The target was an archaeal antitoxin SocA-like Panacea domain-containing protein.

Target sequence: MYIDAKVILYMLMRDFKLKRKTIEDRQRLQKTIYLLQAYGLQLGYGFSWFKYGPYSSDIIEDAYEVSTWQRFKDEGYFKELNECKFSKNSIKEFKNFRKILKGVLNNLEQLELIASVDFVKYTWHTDKKKREFAKAFKKQKSLLFDEVEITQNMIFKAFDISNILRKEKDM

Starting minibinder sequence: DRERRRRRLRRARIFRRFLARSFGVRDAAELRRRIEASAARRRRGFASEPIEQVLEVMLRIAEEIDAL

Structure prediction before any mutation:
């Protein structure tokens, strides 16, 4: 991935406190970056459909590199890099993103469902209304977690959140 | 003075290694070329403005290190 994407990924991992150590950390990272791109942040990561929803191996590789920057964040020249901040406009957009995803960013199952619904909607079922989509999604979807049953109401909520994320950036 | 110089050189070595490992560049001249090449493809949108700030800081540091 190019230098621009790595720079922004570093700042995102710092500001959203995204980690890569555990499987859950990496899945949260993947889905958060996916949804930020859906919201309008154009880093250029491509996603494929995977067992737990949309996935990009490039994100994991880049996160490894930028996590080493975080280890030195208070030392020498890295301290100066760590003082760089997003613009006021970007911070405003991140606040809106977090508002749309209120309570979801800390719930991996809901985060994965929203990312999966968004991916399937904009990859395979772009012309389906919510009820028709939910029926198709249930037939097509791999389980996000084996122990969690996904209800129609959960899919409806994820569909609505996906629409809100995309329409605000399309405008 | 002597200890201050050693610390400065150590910081420079660590940062130069970071540039090499993360971006494949050896010095400020290579970093500048990479930044200029990426500018032609840089997408406009929110969060794109800080890219220039961060890269400018990195370039300034690389130039300081090259002068040591």

All structures and binding outcomes described here were computed, with no experimental measurement behind them.

## Variant 1: positions 53 and 54

Swapping the binder's glutamine 53 to arginine and valine 54 to glutamate was predicted to compromise binding severely. In the binder's third helix, Gln53 had rested against target Cys84, and Val54 against target Val7, Met11 and Cys84. The variant could not be placed reliably on the target. Burying a carboxylate in that nonpolar patch was a plausible cause, although the swaps were not separated. The starting design remained the incumbent, the best design so far.

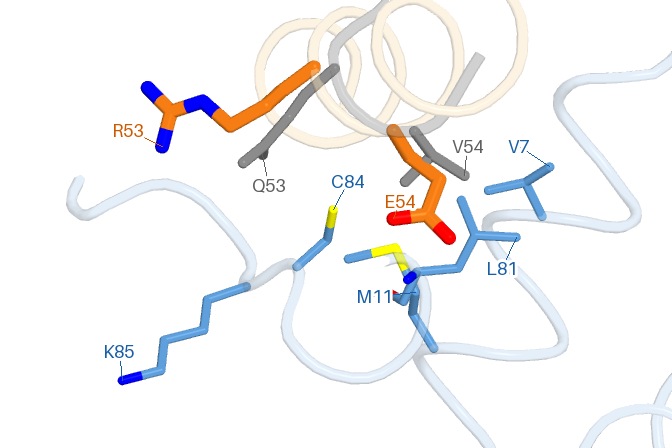
Valine 54 to glutamate and glutamine 53 to arginine near target Val7, Met11 and Cys84, with old side chains gray, new ones orange and target residues blue. Each close-up shows one of several predicted models, with close polar atoms joined by dashes; the discussion ignores those that don't recur across predictions.

## Variant 2: positions 23 and 42

After swaps of phenylalanine 23 to tryptophan and arginine 42 to valine, predicted binding deteriorated sharply. Binder Phe23, in the first helix, had lain against target Ile3 and Lys6, while the loop residue Arg42 had formed a salt bridge with target Asp4. No trustworthy complex emerged. Valine could not supply the charge and tryptophan demanded more room, so either might have contributed.

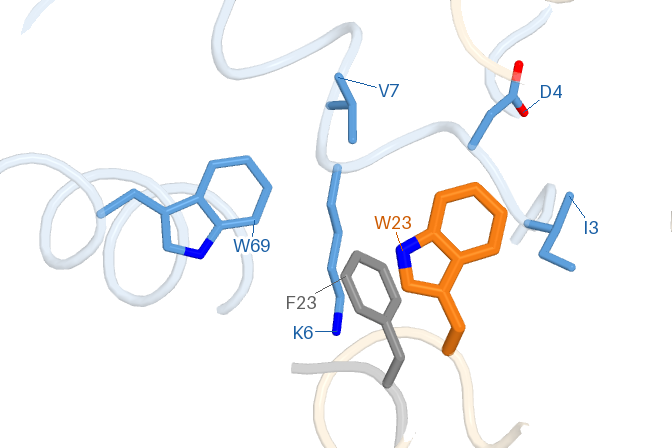
Phenylalanine 23 to tryptophan beside target Ile3, Lys6 and Val7.

## Variant 3: positions 47 and 58

With the incumbent as the baseline, alanine 47 to valine with methionine 58 to glutamine greatly lowered predicted affinity. In the binder's third helix, Ala47 had touched target Phe86 and hydrogen-bonded through its backbone to target Ser90, while Met58 had met target Leu81. The variant's binding mode was uncertain, leaving crowding at 47 and added polarity at 58 as conjectures.

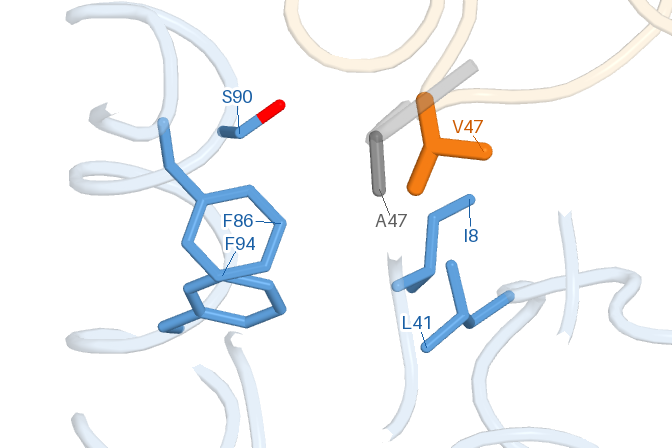
Alanine 47 to valine near target Ile8, Phe86 and Ser90.

## Variant 4: positions 43 and 61

Relative to the incumbent, a variant carrying arginine 43 to lysine and isoleucine 61 to valine was predicted to bind worse. Loop position 43 lost its glancing contact with target Gln42. In the third helix, Val61 still reached target Tyr77, but Gln53 left target Cys84. The smaller valine may have covered the tyrosine less fully, though the contacts identified no clear cause.

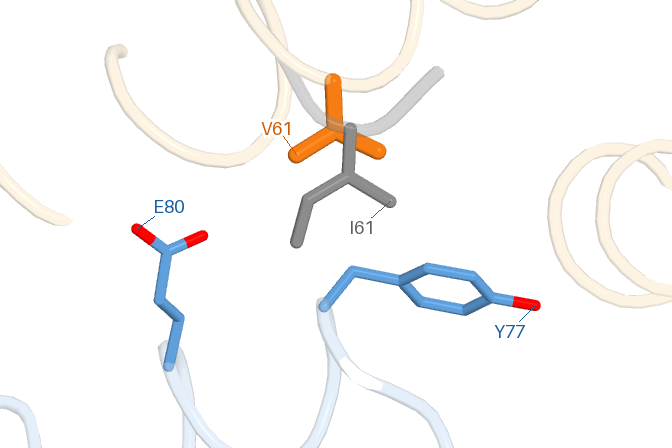
Isoleucine 61 to valine beside target Tyr77 and Glu80.

## Variant 5: positions 21 and 60

Introduced together, arginine 21 to phenylalanine and arginine 60 to serine gave a reduced computed affinity. Binder Arg21 had only grazed target Glu65, whereas Arg60 had formed a salt bridge with target Glu80. Neither replacement held a lasting contact, suggesting a cost to removing positive charge opposite these acidic residues.

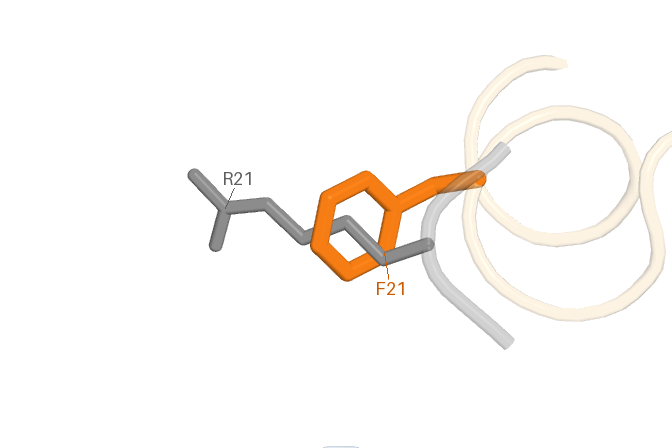
Arginine 21 to phenylalanine, with no target residue near enough to be drawn.

## Variant 6: positions 50 and 51

The variant combining proline 50 to alanine and isoleucine 51 to alanine looked like an improvement in the predictions. Early in the third helix, Ala50 retained target Phe86 and added Met11, while Ala51 retained target Asp4 and Ile8. Binder Ala47 and Leu55 newly reached target Ile8 and Val7, respectively. Small, helix-favoring alanines may have let the helix settle closer, although neither swap could be credited alone. Both were carried forward in the new incumbent.

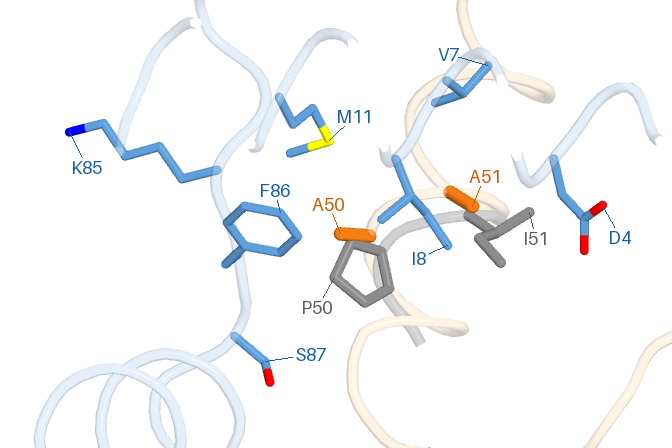
Proline 50 to alanine and isoleucine 51 to alanine against target Asp4, Ile8, Met11 and Phe86.

## Variant 7: position 41

Swapping arginine 41 to glutamate was predicted to leave binding essentially untouched. Both side chains leaned from the second helix against target Tyr2, which suggested that this contact depended little on charge. The swap was not retained.

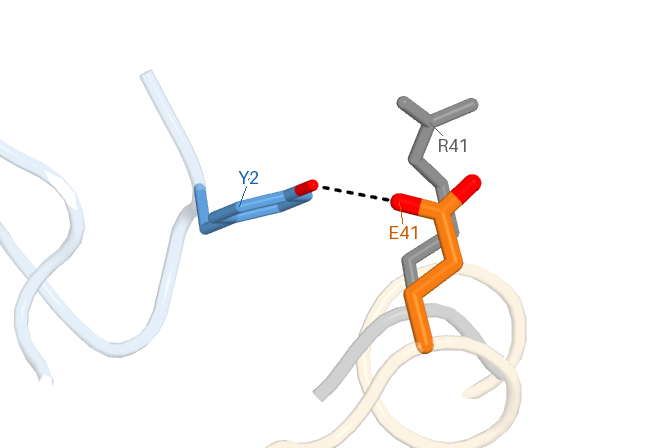
Arginine 41 to glutamate beside target Tyr2.

## Variant 8: positions 23 and 49

After swaps of phenylalanine 23 to tryptophan and glutamate 49 to histidine, modelled binding deteriorated. Binder Trp23 preserved the contacts with target Ile3, Lys6 and Val7, and His49 gained a backbone hydrogen bond to target Ser87. However, binder Phe18 separated from target Thr68, and Ala47 lost its bond to target Ser90. Tryptophan had now accompanied two setbacks, consistent with excess bulk, but it was never tested alone.

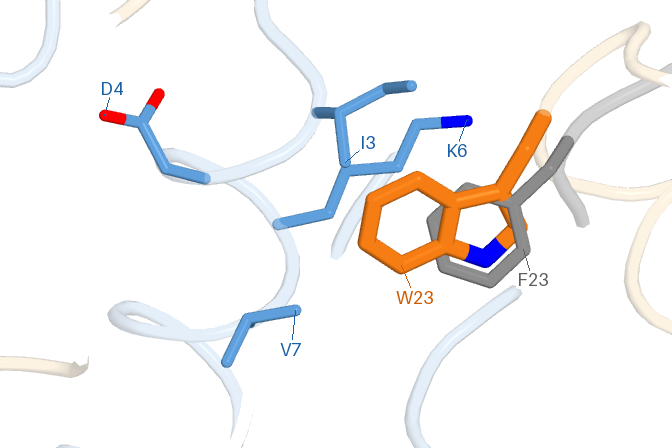
Phenylalanine 23 to tryptophan against target Ile3, Asp4, Lys6 and Val7.

## Variant 9: positions 42 and 45

Against the incumbent baseline, arginine 42 to tyrosine with glycine 45 to tyrosine lowered predicted affinity steeply. In the binder's loop, Tyr42 still touched target Asp4 but could not form the salt bridge. Tyr45 acquired contacts with target Ile8 and Leu41 and hydrogen bonds to the backbones of Gln42 and Ser87, while binder Ala50 lost target Met11. The new contacts apparently could not offset the missing charge, strain in the loop, or both.

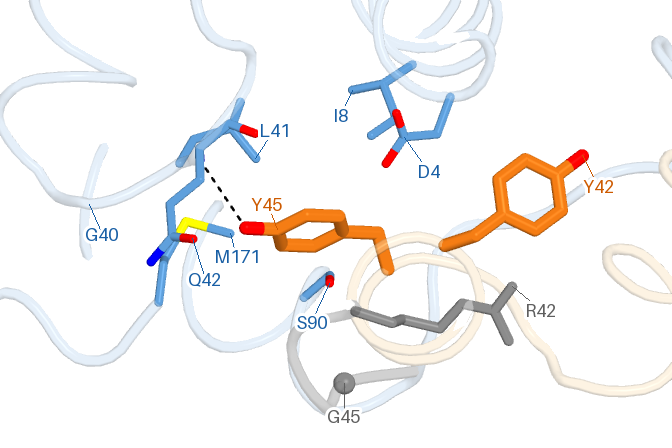
Glycine 45 to tyrosine and arginine 42 to tyrosine near target Asp4, Ile8, Leu41 and Gln42, with the old binder superposed on the new pose.

## Variant 10: positions 46 and 51

A variant with phenylalanine 46 to isoleucine and alanine 51 to valine was expected to bind about as well as the incumbent. From the loop, Ile46 occupied nearly the same target pocket as phenylalanine, lined by Tyr39, Leu41, Ser90, Glu93 and Phe94. Binder Val51 still met target Asp4 and Ile8. The pocket thus seemed to accept nonpolar bulk without an aromatic ring. Neither swap was kept.

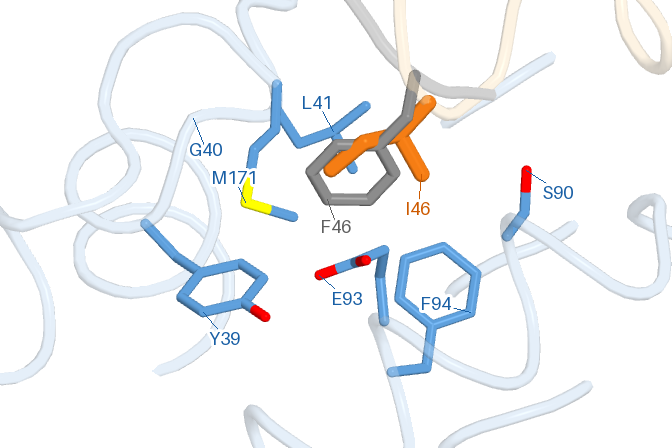
Phenylalanine 46 to isoleucine among target Tyr39, Leu41, Glu93 and Phe94.

## Variant 11: positions 22 and 23

Introduced into the first helix, serine 22 to histidine and phenylalanine 23 to methionine gave a severely compromised predicted affinity. His22 kept the backbone hydrogen bond to target Lys6 and lay against target Glu65 and Trp69, but lacked serine's bond to the Glu65 backbone. Met23 retained target Ile3, exchanging Lys6 and Val7 for Trp69. Binder Phe18 and Val54 also lost target Thr68 and Trp69, respectively, suggesting that the fit was disturbed beyond the swapped pair.

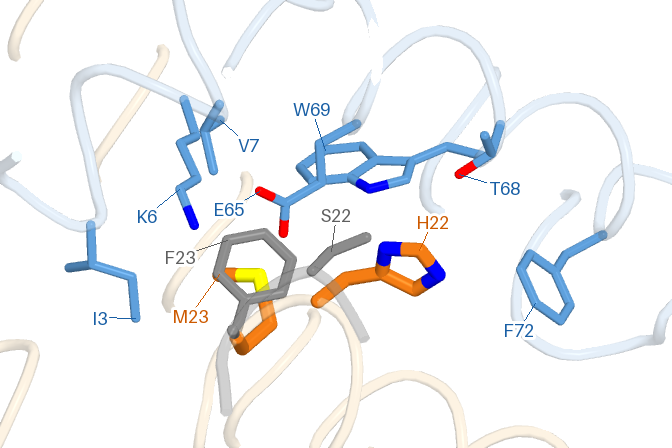
Serine 22 to histidine and phenylalanine 23 to methionine near target Ile3, Lys6, Glu65 and Trp69.

## Variant 12: position 15

The phenylalanine 15 to valine variant looked neutral in the predictions. This first-helix position gave up target Tyr77 and Leu81, keeping only Phe78. Its neighbors may have compensated, since binder Ile14 shifted from target Phe78 to Tyr77 and binder Phe18 reached target Phe72. The incumbent stood.

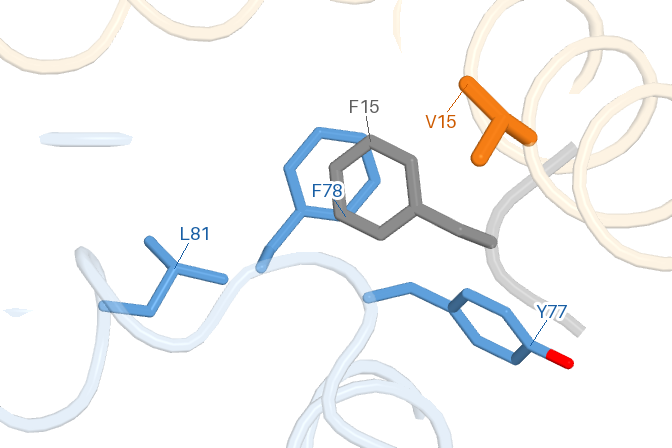
Phenylalanine 15 to valine opposite target Tyr77, Phe78 and Leu81.

## Variant 13: positions 46 and 50

Swapping phenylalanine 46 to arginine and alanine 50 to valine was predicted to weaken binding. Arg46 formed a salt bridge with target Glu93 and a hydrogen bond to the backbone of target Tyr39. Val50 traded target Met11 for Ile8 and Leu41, while binder Ala47 lost target Ile8, Phe86 and Ser90. The cost of placing a charge in a largely nonpolar pocket, or displacement of the helix by valine, may have outweighed the new polar bonds.

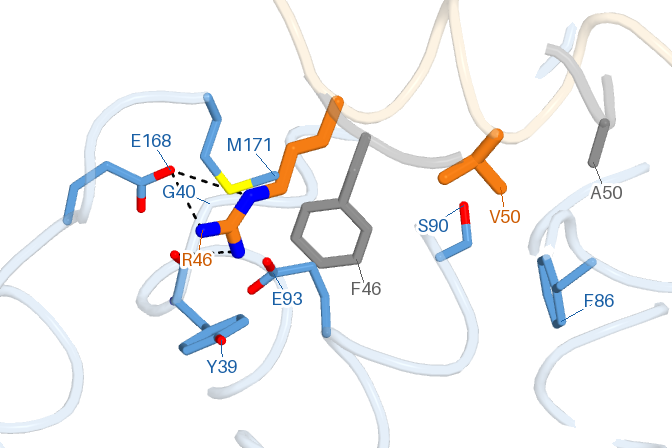
Phenylalanine 46 to arginine and alanine 50 to valine near target Tyr39, Phe86 and Glu93.

## Variant 14: position 45

After the swap of glycine 45 to serine, predicted binding improved. The serine itself only brushed target Gly40, Leu41 and Gln42, but binder Arg42 gained contact with target Tyr2 and hydrogen bonds to the backbones of target Gln42 and Leu43. Being less flexible than glycine, serine may have favored a loop shape that positioned the arginine better. Binder Phe46 lost target Gly40, and Ala47 lost target Phe86 and its bond to Ser90, so those contacts appeared dispensable. This variant became the incumbent.

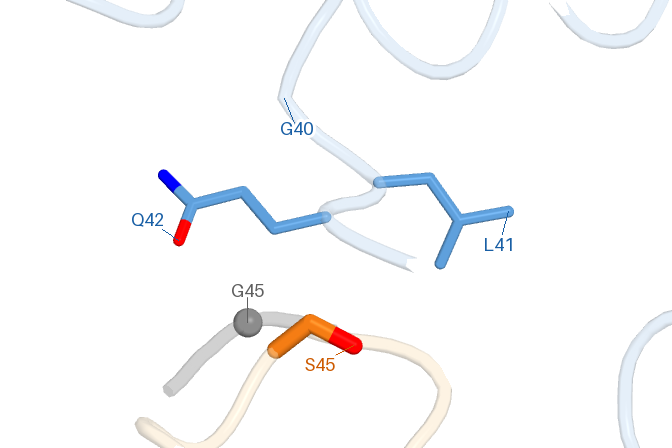
Glycine 45 to serine beside target Gly40, Leu41 and Gln42.

## Variant 15: position 54

Compared with the new incumbent, valine 54 to alanine kept computed affinity near baseline. Ala54 retained target Cys84 but no longer reached Val7, Met11 or Trp69. Binder Val57 gained target Cys84 and Ala47 recovered target Phe86, perhaps making up the difference. A smaller nonpolar residue was therefore tolerated where glutamate had been suspect, but it was not adopted.

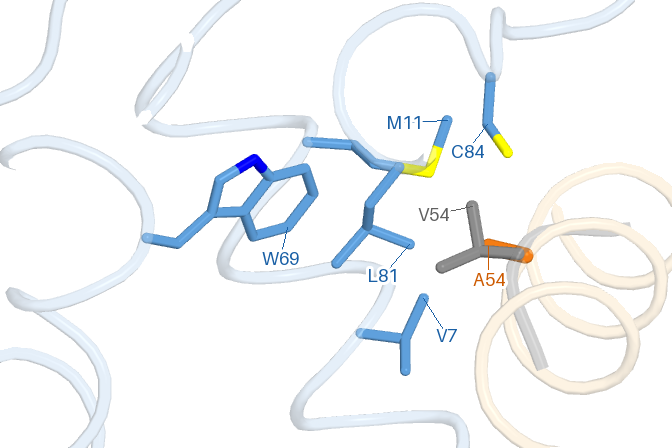
Valine 54 to alanine among target Val7, Met11, Trp69 and Cys84.

## Variant 16: positions 47 and 55

Relative to the incumbent, a variant with alanine 47 to glutamate and leucine 55 to phenylalanine was predicted to bind far worse. Glu47 left target Ile8 for Leu41 and Gln42, while Phe55 kept leucine's target partners Ile3, Asp4 and Val7. Binder Arg42 lost target Tyr2 and its bond to the Leu43 backbone. Added bulk at either site, or charge at 47, may have unsettled the helix and adjoining loop.

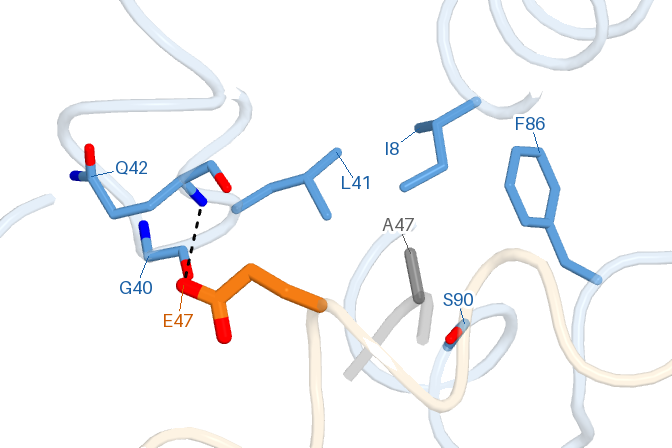
Alanine 47 to glutamate near target Ile8, Leu41 and Gln42.

## Variant 17: positions 34 and 41

Introduced into the second helix, arginine 34 to lysine and arginine 41 to leucine left predicted affinity roughly conserved. The arginines had made only faint contact with target Ile3 and Tyr2, respectively, and their replacements sat more firmly against the same residues. These positions appeared peripheral, and the incumbent was retained.

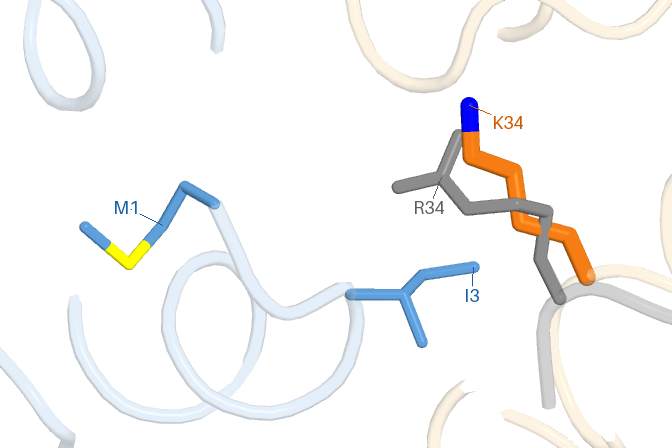
Arginine 34 to lysine beside target Met1 and Ile3.

## The resulting design

The best design overall was variant 14, which carried proline 50 to alanine, isoleucine 51 to alanine and glycine 45 to serine. It was predicted to bind far better than the starting design.

Final sequence: DRERRRRRLRRARIFRRFLARSFGVRDAAELRRRIEASAARRRRSFASEAAEQVLEVMLRIAEEIDAL

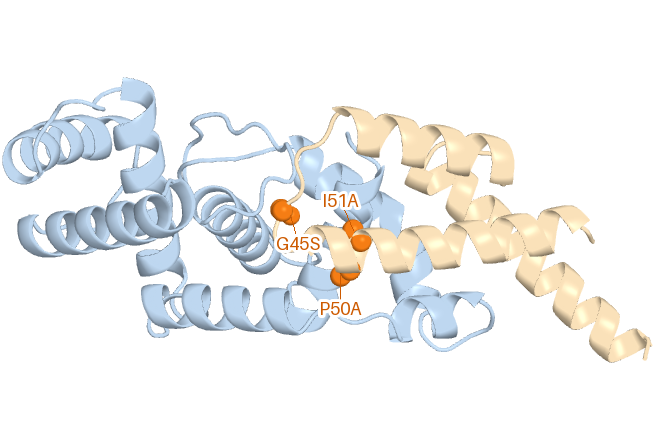
The final complex, with the target pale blue, the binder pale orange and side chains that differ from the start as orange spheres.

The predictions favored a binder whose third helix lay close against target Val7, Ile8, Met11 and Phe86, with alanine at binder positions 47, 50 and 51 and nonpolar residues at 54, 55 and 58. In the preceding loop, they favored arginine at 42 to engage target Asp4 and nearby backbone, serine at 45, and a sizeable nonpolar residue at 46 for the pocket around target Tyr39 and Phe94. The preferred designs also kept binder Ser22 and Phe23 beside target Lys6, Phe18 against target Trp69 and Phe78, Arg60 opposite target Glu80, and Ile61 on target Tyr77. Binder positions 15, 34 and 41 were more permissive.

The predictions argued against charge at binder positions 46, 47 or 54, added bulk at 22, 23 or 47, a large ring at 45, and removal of either salt-bridging arginine. Each of these cautions rested on paired swaps, so the share of any single position remained an inference.